# An antibody Fv against a DprA winged helix domain

## The starting design

The starting design was an antibody Fv whose loops lay across the helices and an adjoining strand of its target, a DprA winged helix domain-containing protein from Rhizobium.

Target sequence: MNRYDQTKVALLKLLPEPEGTLDLYAIGEPLVAQGFSQDEITNVLLSLEAQKVIELLPGNCLRVTKRLPEG

Starting design: VH: EVQLVESGGGLVQPGGSLRLSCAASGFTADVIVSHWVRQAPGKGLEWVASILLSSGSASYADSVKGRFTISADTSKNTAYLQMNSLRAEDTAVYYCARIVWDYSSGNVNLAMDYWGQGTLVTVSS VL: DIQMTQSPSSLSASVGDRVTITCRASQSGIFGYLAWYQQKPGKAPKLLIYSASNLQSGVPSRFSGSRSGTDFTLTISSLQPEDFATYYCQQINGVFDATFGQGTKVELK

Computed backbone of the complex, before any changes:
């Protein structure tokens, strides 16, 4: 797995069920502790937002809008 | 070439309204956030408002909440700032700035790397 | 609500001097990005440093940025005549909320 995919796998494990919200510190702290950089985490967050998996909200939060398709 | 062009500034009386526009052209990567930043004469930069273009979610500085509304028309690559109930302290040069993301590179720069040249708003009786 | 405190508000320096400008955030933001901007009179700001320490393309290598906790530093290793300007730090809280420091004017002594 490339670095992007490693970051994405780790990040998705932290997301709540659809319609749940999460403070981005709750993603950032554990992923930084696992050795992921802020740039790596942010790139995944922006990609997920573009795919409509999450909605980024004011106040350093997100809401989960759907699960990724299985295929 | 990349350009951001602000328009809509001018002289207005206190209590009046203005609508600023920020037209973007020449971007090869996706614009993800548009900002409005203002600078009063002889003063520092003050962030005013931001909009996330994918969702339309907006955020505002406390000094403008309830009076200003940011919006975007992605089909025209244009962001807007509707300013109502204007006050003398809103007098400033208003800059539009953008954050661009290139998904294919995997790198993200969340700083305001593209700025317009500004449009002057003067609120005076 | 991240407050940015920038110091000094102004400084006088000579060509060739090492210049250091400090910006302190009121809290540690793991997803807050810190950028440094240069602004000359009558011009829009120009991005110098993003993500605290990354040099923007086209910016001379005499500019550098660093972080220690909530303290962020912009350093100009050897000041050049074109570096007399006002410098701002800026932090994005989350993805699109932003706060600027008050600015530091760098003047020729």
């Amino acid at each position: 797995m490339n670095r992007y995919d490693q970051t994405k796998v780790a990040l998705l494990k932290l997301l709540p069920e659809p319609e749940g919200t999460l403070d981005l510190y709750a993603i950032g702290e554990p992923l930084v502790a696992q050795g992921f950089s802020q740039d790596e985490i942010t790139n995944v967050l922006l990609s997920l937002e573009a795919q409509k998996v999450i909605e980024l909200l004011p106040g350093n939060c997100l809401r989960v809008t759907k699960r990724l398709p299985e295929g | 070439e990349v350009q951001l062009v602000e328009s809509g500034g001018g002289l207005v009386q206190p209590g009046g309204s203005l609508r600023l526009s920020c037209a973007a052209s020449g971007f090869t990567a996706d614009v993800i956030v548009s900002h409005w930043v203002r600078q009063a004469p002889g003063k520092g930069l003050e962030w005013v408002a931001s909009i996330l273009l994918s969702s339309g979610s907006a955020s505002y500085a406390d000094s403008v909440k309830g009076r200003f509304t940011i919006s975007a028309d992605t089909s025209k690559n244009t962001a807007y700032l509707q300013m109502n109930s204007l006050r003398a302290e809103d007098t400033a040069v208003y800059y539009c700035a953008r954050i661009v993301w290139d998904y294919s590179s995997g790198n993200v720069n969340l700083a305001m790397d593209y700025w317009g040249q500004g449009t002057l708003v003067t609120v005076s009786s | 609500d991240i407050q940015m405190t920038q110091s000094p508000s102004s400084l006088s320096a000579s060509v060739g001097d090492r210049v250091t400008i400090t910006c302190r955030a009121s809290q540690s933001g793991i997803f807050g990005y810190l950028a440094w901007y240069q602004q000359k009179p009558g011009k829009a700001p120009k991005l110098l440093i993003y993500s605290a320490s990354n040099l923007q393309s086209g910016v001379p290598s005499r500019f550098s940025g660093s972080r220690s906790g909530t303290d962020f530093t912009l350093t100009i290793s050897s000041l050049q005549p074109e570096d007399f300007a006002t410098y701002y730090c800026q932090q994005i809280n989350g993805v699109f909320d932003a706060t600027f420091g008050q600015g530091t004017k760098v003047e020729l002594k």

Every structure and binding effect here was predicted computationally, and none was measured. Residues are numbered sequentially along each chain, not by an antibody scheme.

On the target's central helix, light-chain Tyr33 hydrogen-bonded to Asp39, Thr42 and the Gln38 backbone, and heavy-chain Trp101 to Asn43. Light-chain Phe31 covered a neighboring hydrophobic patch formed by target Leu24, Gly28 and Leu45. Heavy-chain Ser54 and Ser57 hydrogen-bonded to target Glu49 and Glu55, respectively, while light-chain Phe96 lay over target Leu56, Leu57 and Pro58.

Each mutant was built on and compared with the best design so far, called the template.

## Hydrophobic contacts and their margins

The first mutant changed heavy-chain isoleucine 32, heavy-chain leucine 110 and light-chain phenylalanine 96, all to tyrosine. It was predicted to bind more weakly. The original side chains had touched target Leu46, Thr42 and the Leu56 to Pro58 stretch, respectively. Added bulk and hydroxyls may have suited these largely nonpolar contacts poorly, but the mutant could not be placed reliably on the target.

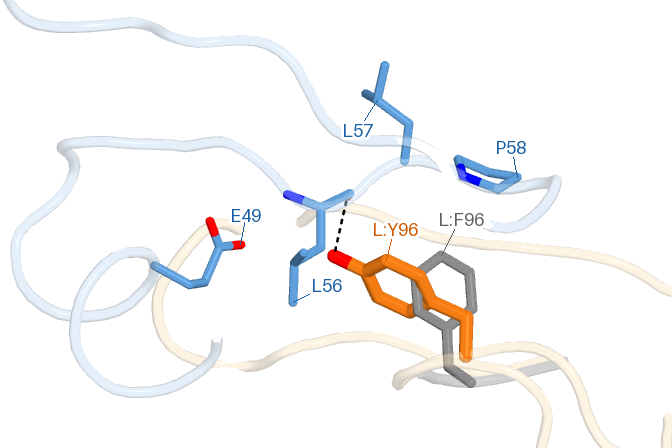
Light-chain phenylalanine 96 to tyrosine near target Leu56, Leu57 and Pro58, with the old side chain gray, the new one orange and target residues blue. Only one of the repeated predictions is pictured each time, with dashes for its possible hydrogen bonds; a bond that most other predictions lack is treated as absent in the text.

Heavy-chain serine 54 to valine, heavy-chain leucine 110 to glutamine and light-chain isoleucine 30 to tyrosine were together disfavored by the calculation. Valine lacks the hydroxyl that had bonded to target Glu49, and the isoleucine had fitted against target Tyr25, Gly28 and Glu29. The new complex was too uncertain to show which change mattered.

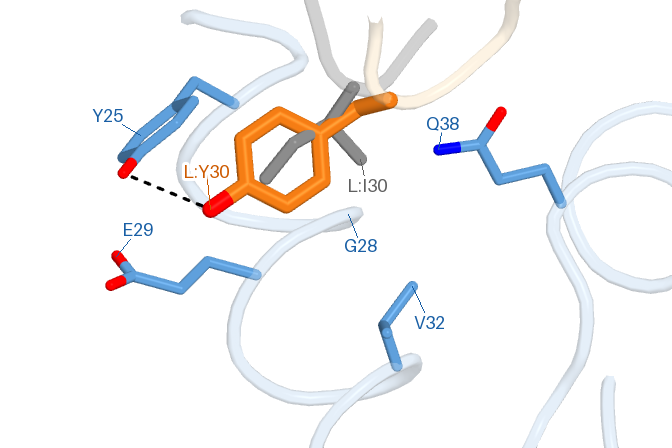
Light-chain isoleucine 30 to tyrosine near target Tyr25, Gly28, Glu29 and Gln38.

Heavy-chain valine 108 to serine came with light-chain phenylalanine 96 to valine and aspartate 97 to methionine. The predicted effect was negative. The original residues had met the target at Thr42 and Asn43, along Leu56 to Pro58, and at the Gly59 backbone, respectively. Smaller side chains at the first two sites may have covered less surface, though no dependable pose emerged.

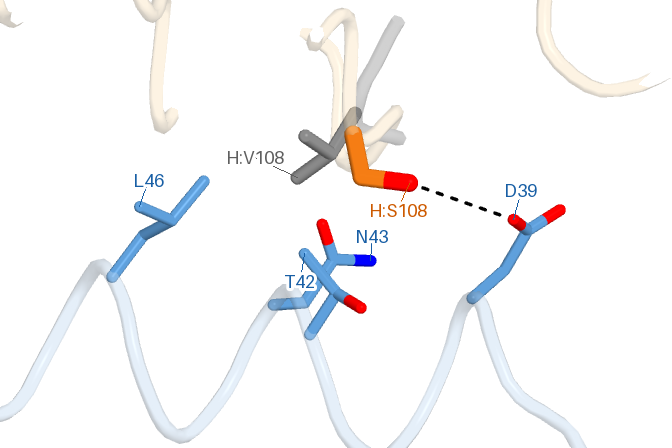
Heavy-chain valine 108 to serine near target Asp39, Thr42 and Asn43.

A mutant carrying heavy-chain alanine 58 to threonine, heavy-chain tyrosine 103 to proline and light-chain asparagine 93 to arginine was predicted to bind more tightly, and became the template. The arginine rested against target Asn60, which asparagine had only grazed. The threonine stayed marginal near target Pro58, and the proline gave up contact with target Ser47. Arginine's reach or a loop stiffened by proline may have helped, but neither was tested alone.

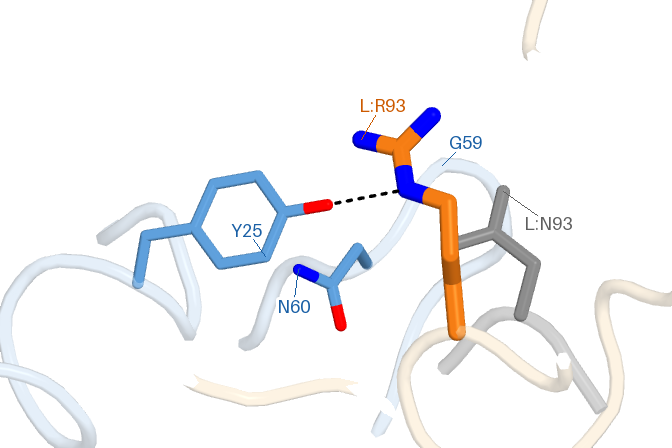
Light-chain asparagine 93 to arginine near target Tyr25, Gly59 and Asn60.

## The central helix and neighboring patch

Heavy-chain valine 108 to histidine, combined with light-chain glycine 29 to isoleucine and glycine 94 to serine, was inferior by the score. The valine had sat against target Asp39 and Thr42, and the light-chain Gly94 backbone had bonded to target Asn60. All three replacements added bulk, so crowding was plausible, but their contacts could not be modelled with confidence.

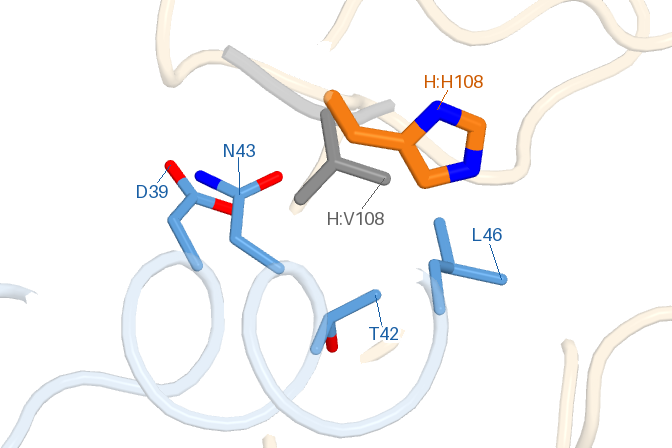
Heavy-chain valine 108 to histidine near target Asp39, Thr42 and Asn43.

Heavy-chain valine 108 to arginine was then tried with light-chain glycine 29 to methionine and tyrosine 33 to histidine. This set was expected to reduce affinity. The tyrosine had both lain against and hydrogen-bonded to target Gln38 and Thr42. A shorter histidine might not reach the same partners, although the binding arrangement was again unresolved.

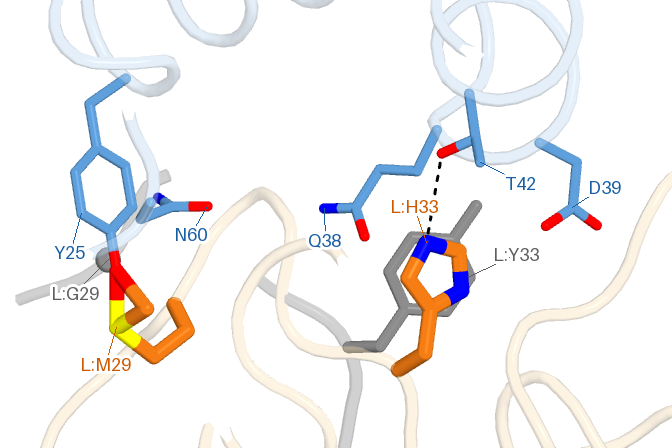
Light-chain tyrosine 33 to histidine and glycine 29 to methionine, with target Tyr25, Gln38, Asp39 and Thr42.

Pairing heavy-chain tryptophan 101 to histidine with light-chain glycine 32 to serine was expected to enhance affinity, and both were carried forward. Histidine kept the hydrogen bond to target Asn43 and the contact with Leu46, losing only Ser47, so a smaller ring with a polar nitrogen apparently sufficed. The serine hardly met target Gln38, but nearby light-chain Ile30 gained contacts with target Val32 and Gln38. The benefit may therefore have been partly indirect.

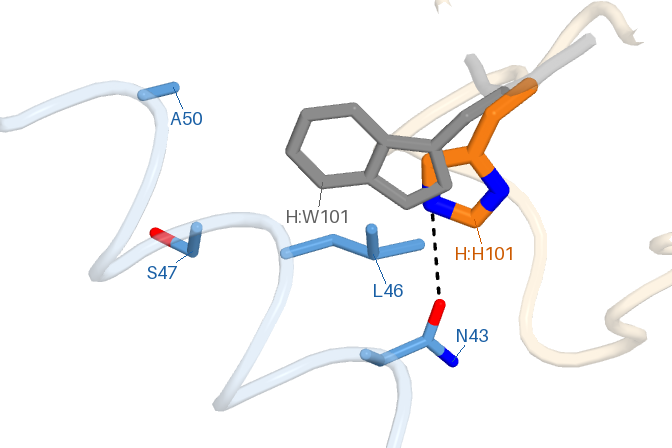
Heavy-chain tryptophan 101 to histidine near target Asn43, Leu46 and Ser47.

With heavy-chain leucine 52 to phenylalanine and light-chain phenylalanine 31 to aspartate, the Fv was predicted to bind more weakly. The new heavy-chain ring added a contact with target Leu46. The aspartate touched target Tyr25 and hydrogen-bonded to Asn60, but abandoned the patch of Leu24, Gly28, Ile41 and Leu45. Uncovering that nonpolar surface probably cost more than the new contacts repaid.

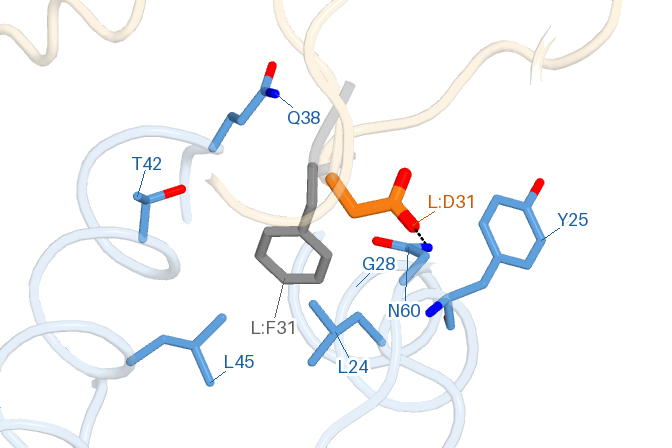
Light-chain phenylalanine 31 to aspartate near target Leu24, Tyr25, Leu45 and Asn60.

Heavy-chain leucine 52 to threonine and serine 57 to asparagine, together with light-chain tyrosine 33 to isoleucine, were disfavored by the calculation. Asparagine preserved the bond to target Glu55, but threonine lost target Leu56 and scarcely reached Glu49. Isoleucine, with no polar side-chain group, forfeited the hydrogen bonds to target Asp39 and Thr42. Either set of losses could explain the result.

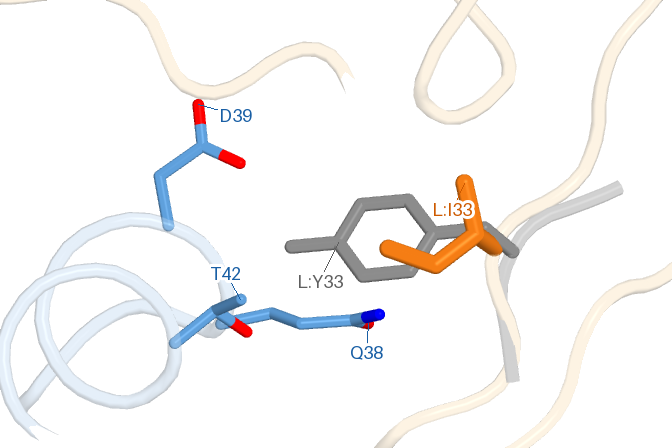
Light-chain tyrosine 33 to isoleucine near target Gln38, Asp39 and Thr42.

## The rim around target Tyr25

Another mutant joined heavy-chain aspartate 113 to glutamate with light-chain glycine 29 to asparagine and arginine 93 to aspartate. It was superior by the score and became the template. The asparagine took over the arginine's hydrogen bond and packing with target Tyr25, while the new aspartate only brushed target Asn60. Light-chain Ser32 also gained a backbone hydrogen bond to target Gln38. Since the glutamate made no persistent contact, a better-seated first light-chain loop was a reasonable interpretation.

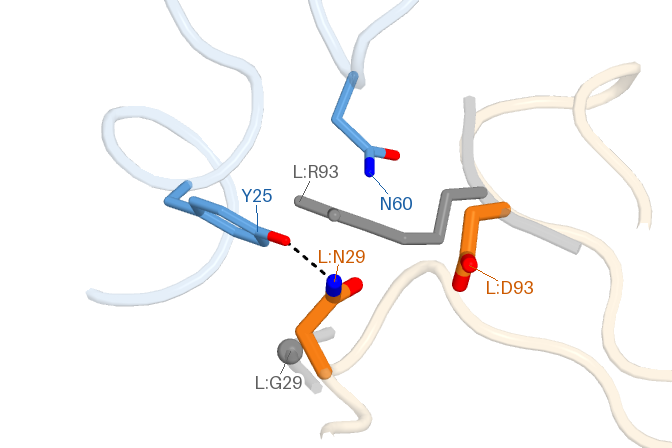
Light-chain glycine 29 to asparagine and arginine 93 to aspartate, with target Tyr25 and Asn60.

## The acidic edge and the strand

For heavy-chain leucine 52 to isoleucine plus serine 57 to aspartate, the predicted effect was strongly negative. The serine had hydrogen-bonded to target Glu55 and the Leu56 backbone. Aspartate instead put a negative charge beside that glutamate, making repulsion a likely contributor. The isoleucine retained contact with target Leu56 but lost Glu49.

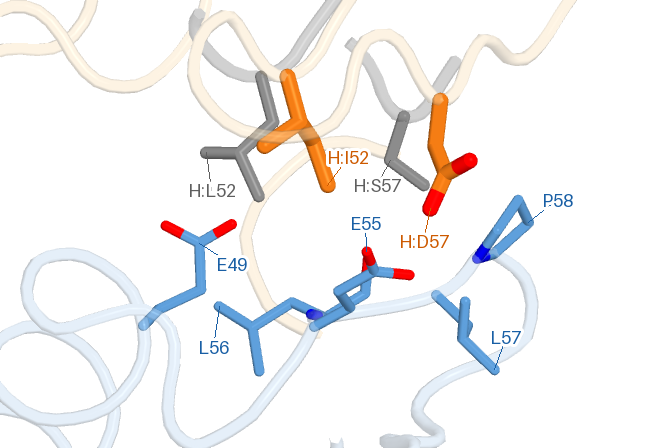
Heavy-chain serine 57 to aspartate and leucine 52 to isoleucine, with target Glu49, Glu55 and Leu56.

Changing heavy-chain serines 57 and 59 to tyrosine and light-chain asparagine 29 to leucine was expected to reduce affinity greatly. Both tyrosines nevertheless made hydrogen bonds and packed along the target strand. The cost may have arisen elsewhere: leucine lost the hydrogen bond to target Tyr25, light-chain Ile30 lost its backbone bond to target Gln38, and heavy-chain Ser55 lost its bond to target Glu49. Attractive local contacts were a poor guide to the whole interface.

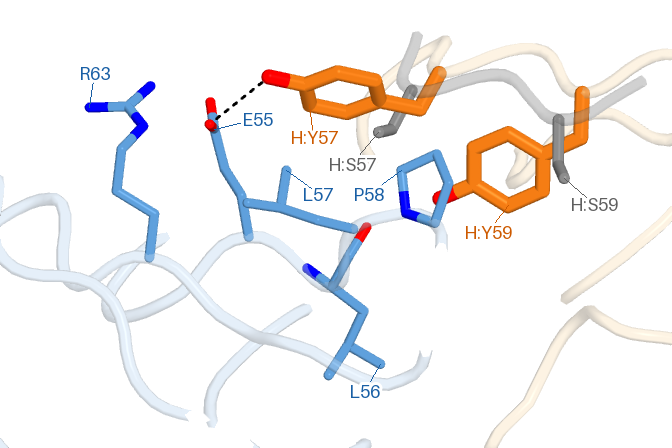
Heavy-chain serines 57 and 59 to tyrosine, with target Glu55, Leu56, Leu57 and Pro58.

Heavy-chain serine 54 to lysine accompanied light-chain tyrosine 33 to aspartate and glycine 94 to leucine. This mutant was predicted to bind far more weakly. Despite its charge, lysine formed no salt bridge with target Glu49, and traded the bonds to Glu49 and Lys52 for a contact with Ala50. The aspartate lost tyrosine's hold on the central helix. Leucine reached target Leu24, Leu45 and Leu56, but apparently could not offset the lost polar anchors.

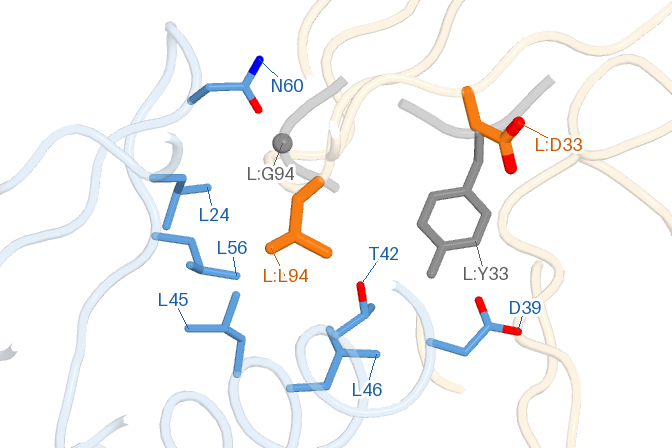
Light-chain glycine 94 to leucine and tyrosine 33 to aspartate, with target Leu24, Asp39, Thr42, Leu45 and Leu56.

## Around target Gln38 and Leu46

Heavy-chain isoleucine 32 to methionine and asparagine 107 to histidine, with light-chain serine 32 to leucine, left predicted binding essentially unchanged, and the template was kept. Each replacement behaved like its predecessor. Methionine touched target Leu46, histidine skimmed target Asp39, and leucine bonded to target Gln38 through its backbone, an interaction that needs no particular side-chain group.

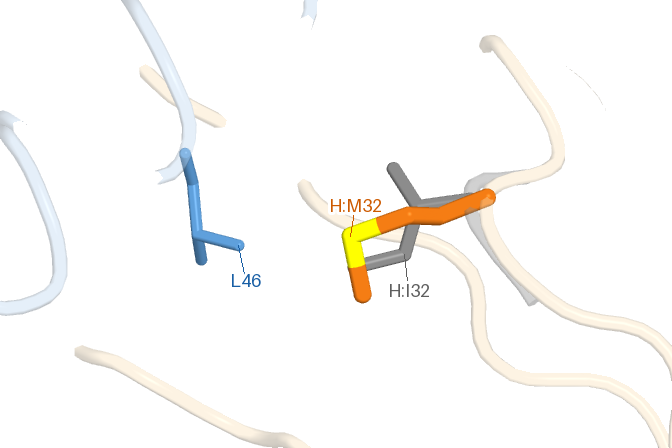
Heavy-chain isoleucine 32 to methionine beside target Leu46.

Heavy-chain asparagine 109 to lysine, with light-chain serine 32 to histidine and leucine 34 to phenylalanine, was favored by the calculation and became the template. Histidine maintained the backbone bond to target Gln38, and neither of the other residues steadily touched the target. Elsewhere, heavy-chain Pro103 met target Ser47 and light-chain Asp93 bonded to target Asn60, while some heavy-chain contacts disappeared. The contacts did not clearly explain the gain, which may have reflected altered loop shapes.

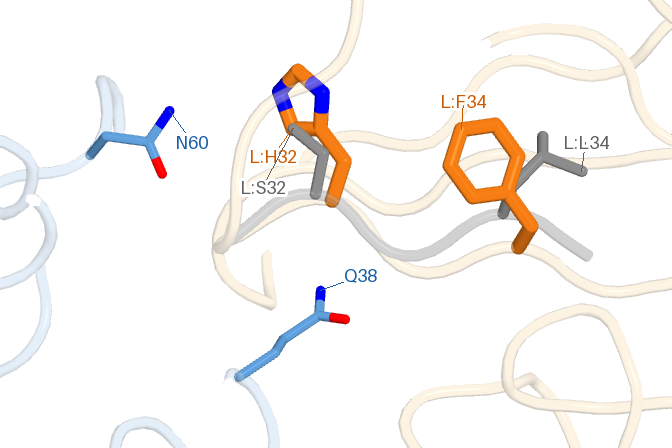
Light-chain serine 32 to histidine and leucine 34 to phenylalanine, with target Gln38 and Asn60.

Light-chain valine 95 to isoleucine and aspartate 97 to leucine gave a mutant that was inferior by the score. Isoleucine made fuller contact with target Leu46 and Leu56, while the leucine, like the aspartate in this template, had no consistent target partner. Heavy-chain Pro103 lost target Ser47, but other heavy-chain contacts returned, leaving no evident cause for the decline.

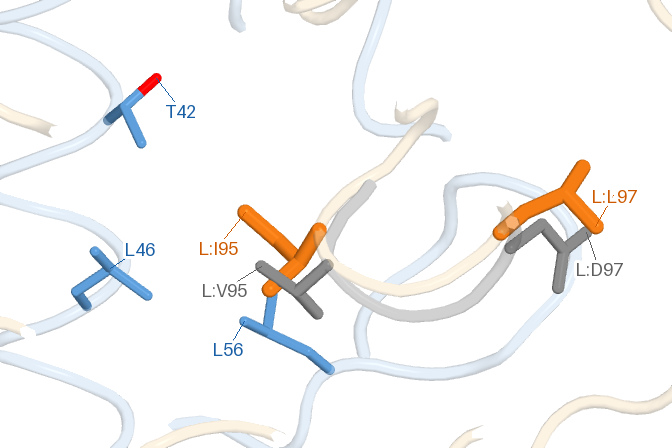
Light-chain valine 95 to isoleucine and aspartate 97 to leucine, with target Thr42, Leu46 and Leu56.

## The whole interface

The best design was the template that introduced heavy-chain Lys109 and light-chain His32 and Phe34. It also inherited heavy-chain Thr58, His101, Pro103 and Glu113, and light-chain Asn29 and Asp93. It was predicted to bind far more tightly than the starting design, with moderate confidence in the modelled interface.

Final design: VH: EVQLVESGGGLVQPGGSLRLSCAASGFTADVIVSHWVRQAPGKGLEWVASILLSSGSTSYADSVKGRFTISADTSKNTAYLQMNSLRAEDTAVYYCARIVHDPSSGNVKLAMEYWGQGTLVTVSS VL: DIQMTQSPSSLSASVGDRVTITCRASQSNIFHYFAWYQQKPGKAPKLLIYSASNLQSGVPSRFSGSRSGTDFTLTISSLQPEDFATYYCQQIDGVFDATFGQGTKVELK

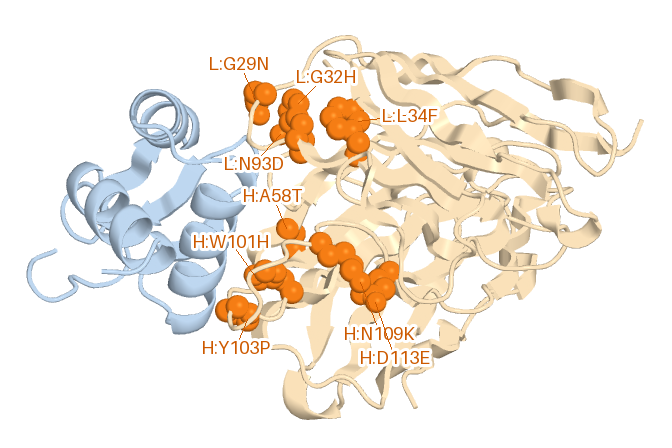
The final complex, with the target pale blue, the binder pale orange and side chains that differ from the start as orange spheres.

Because mutations always came in groups, preferences at single positions remained inferences. On the helices, the predictions favored an aromatic ring at light-chain position 31 over target Leu24, Ile41 and Leu45, and tyrosine at light-chain position 33 bonding to target Asp39 and Thr42. They also favored a compact valine at heavy-chain position 108 and a hydrogen-bonding ring, such as histidine, at heavy-chain position 101 facing target Asn43.

Along the acidic edge and strand, they favored small hydroxyl side chains at heavy-chain positions 54 and 57, flanked by nonpolar heavy-chain Leu52 and light-chain Phe96. At the rim, they favored polar partners for target Tyr25 and Asn60, while light-chain position 32 tolerated varied side chains. The changes to avoid, by these predictions, were a negative charge beside target Glu55, a charged residue in place of light-chain Phe31 or Tyr33, and extra packing bought at the cost of the anchoring hydrogen bonds.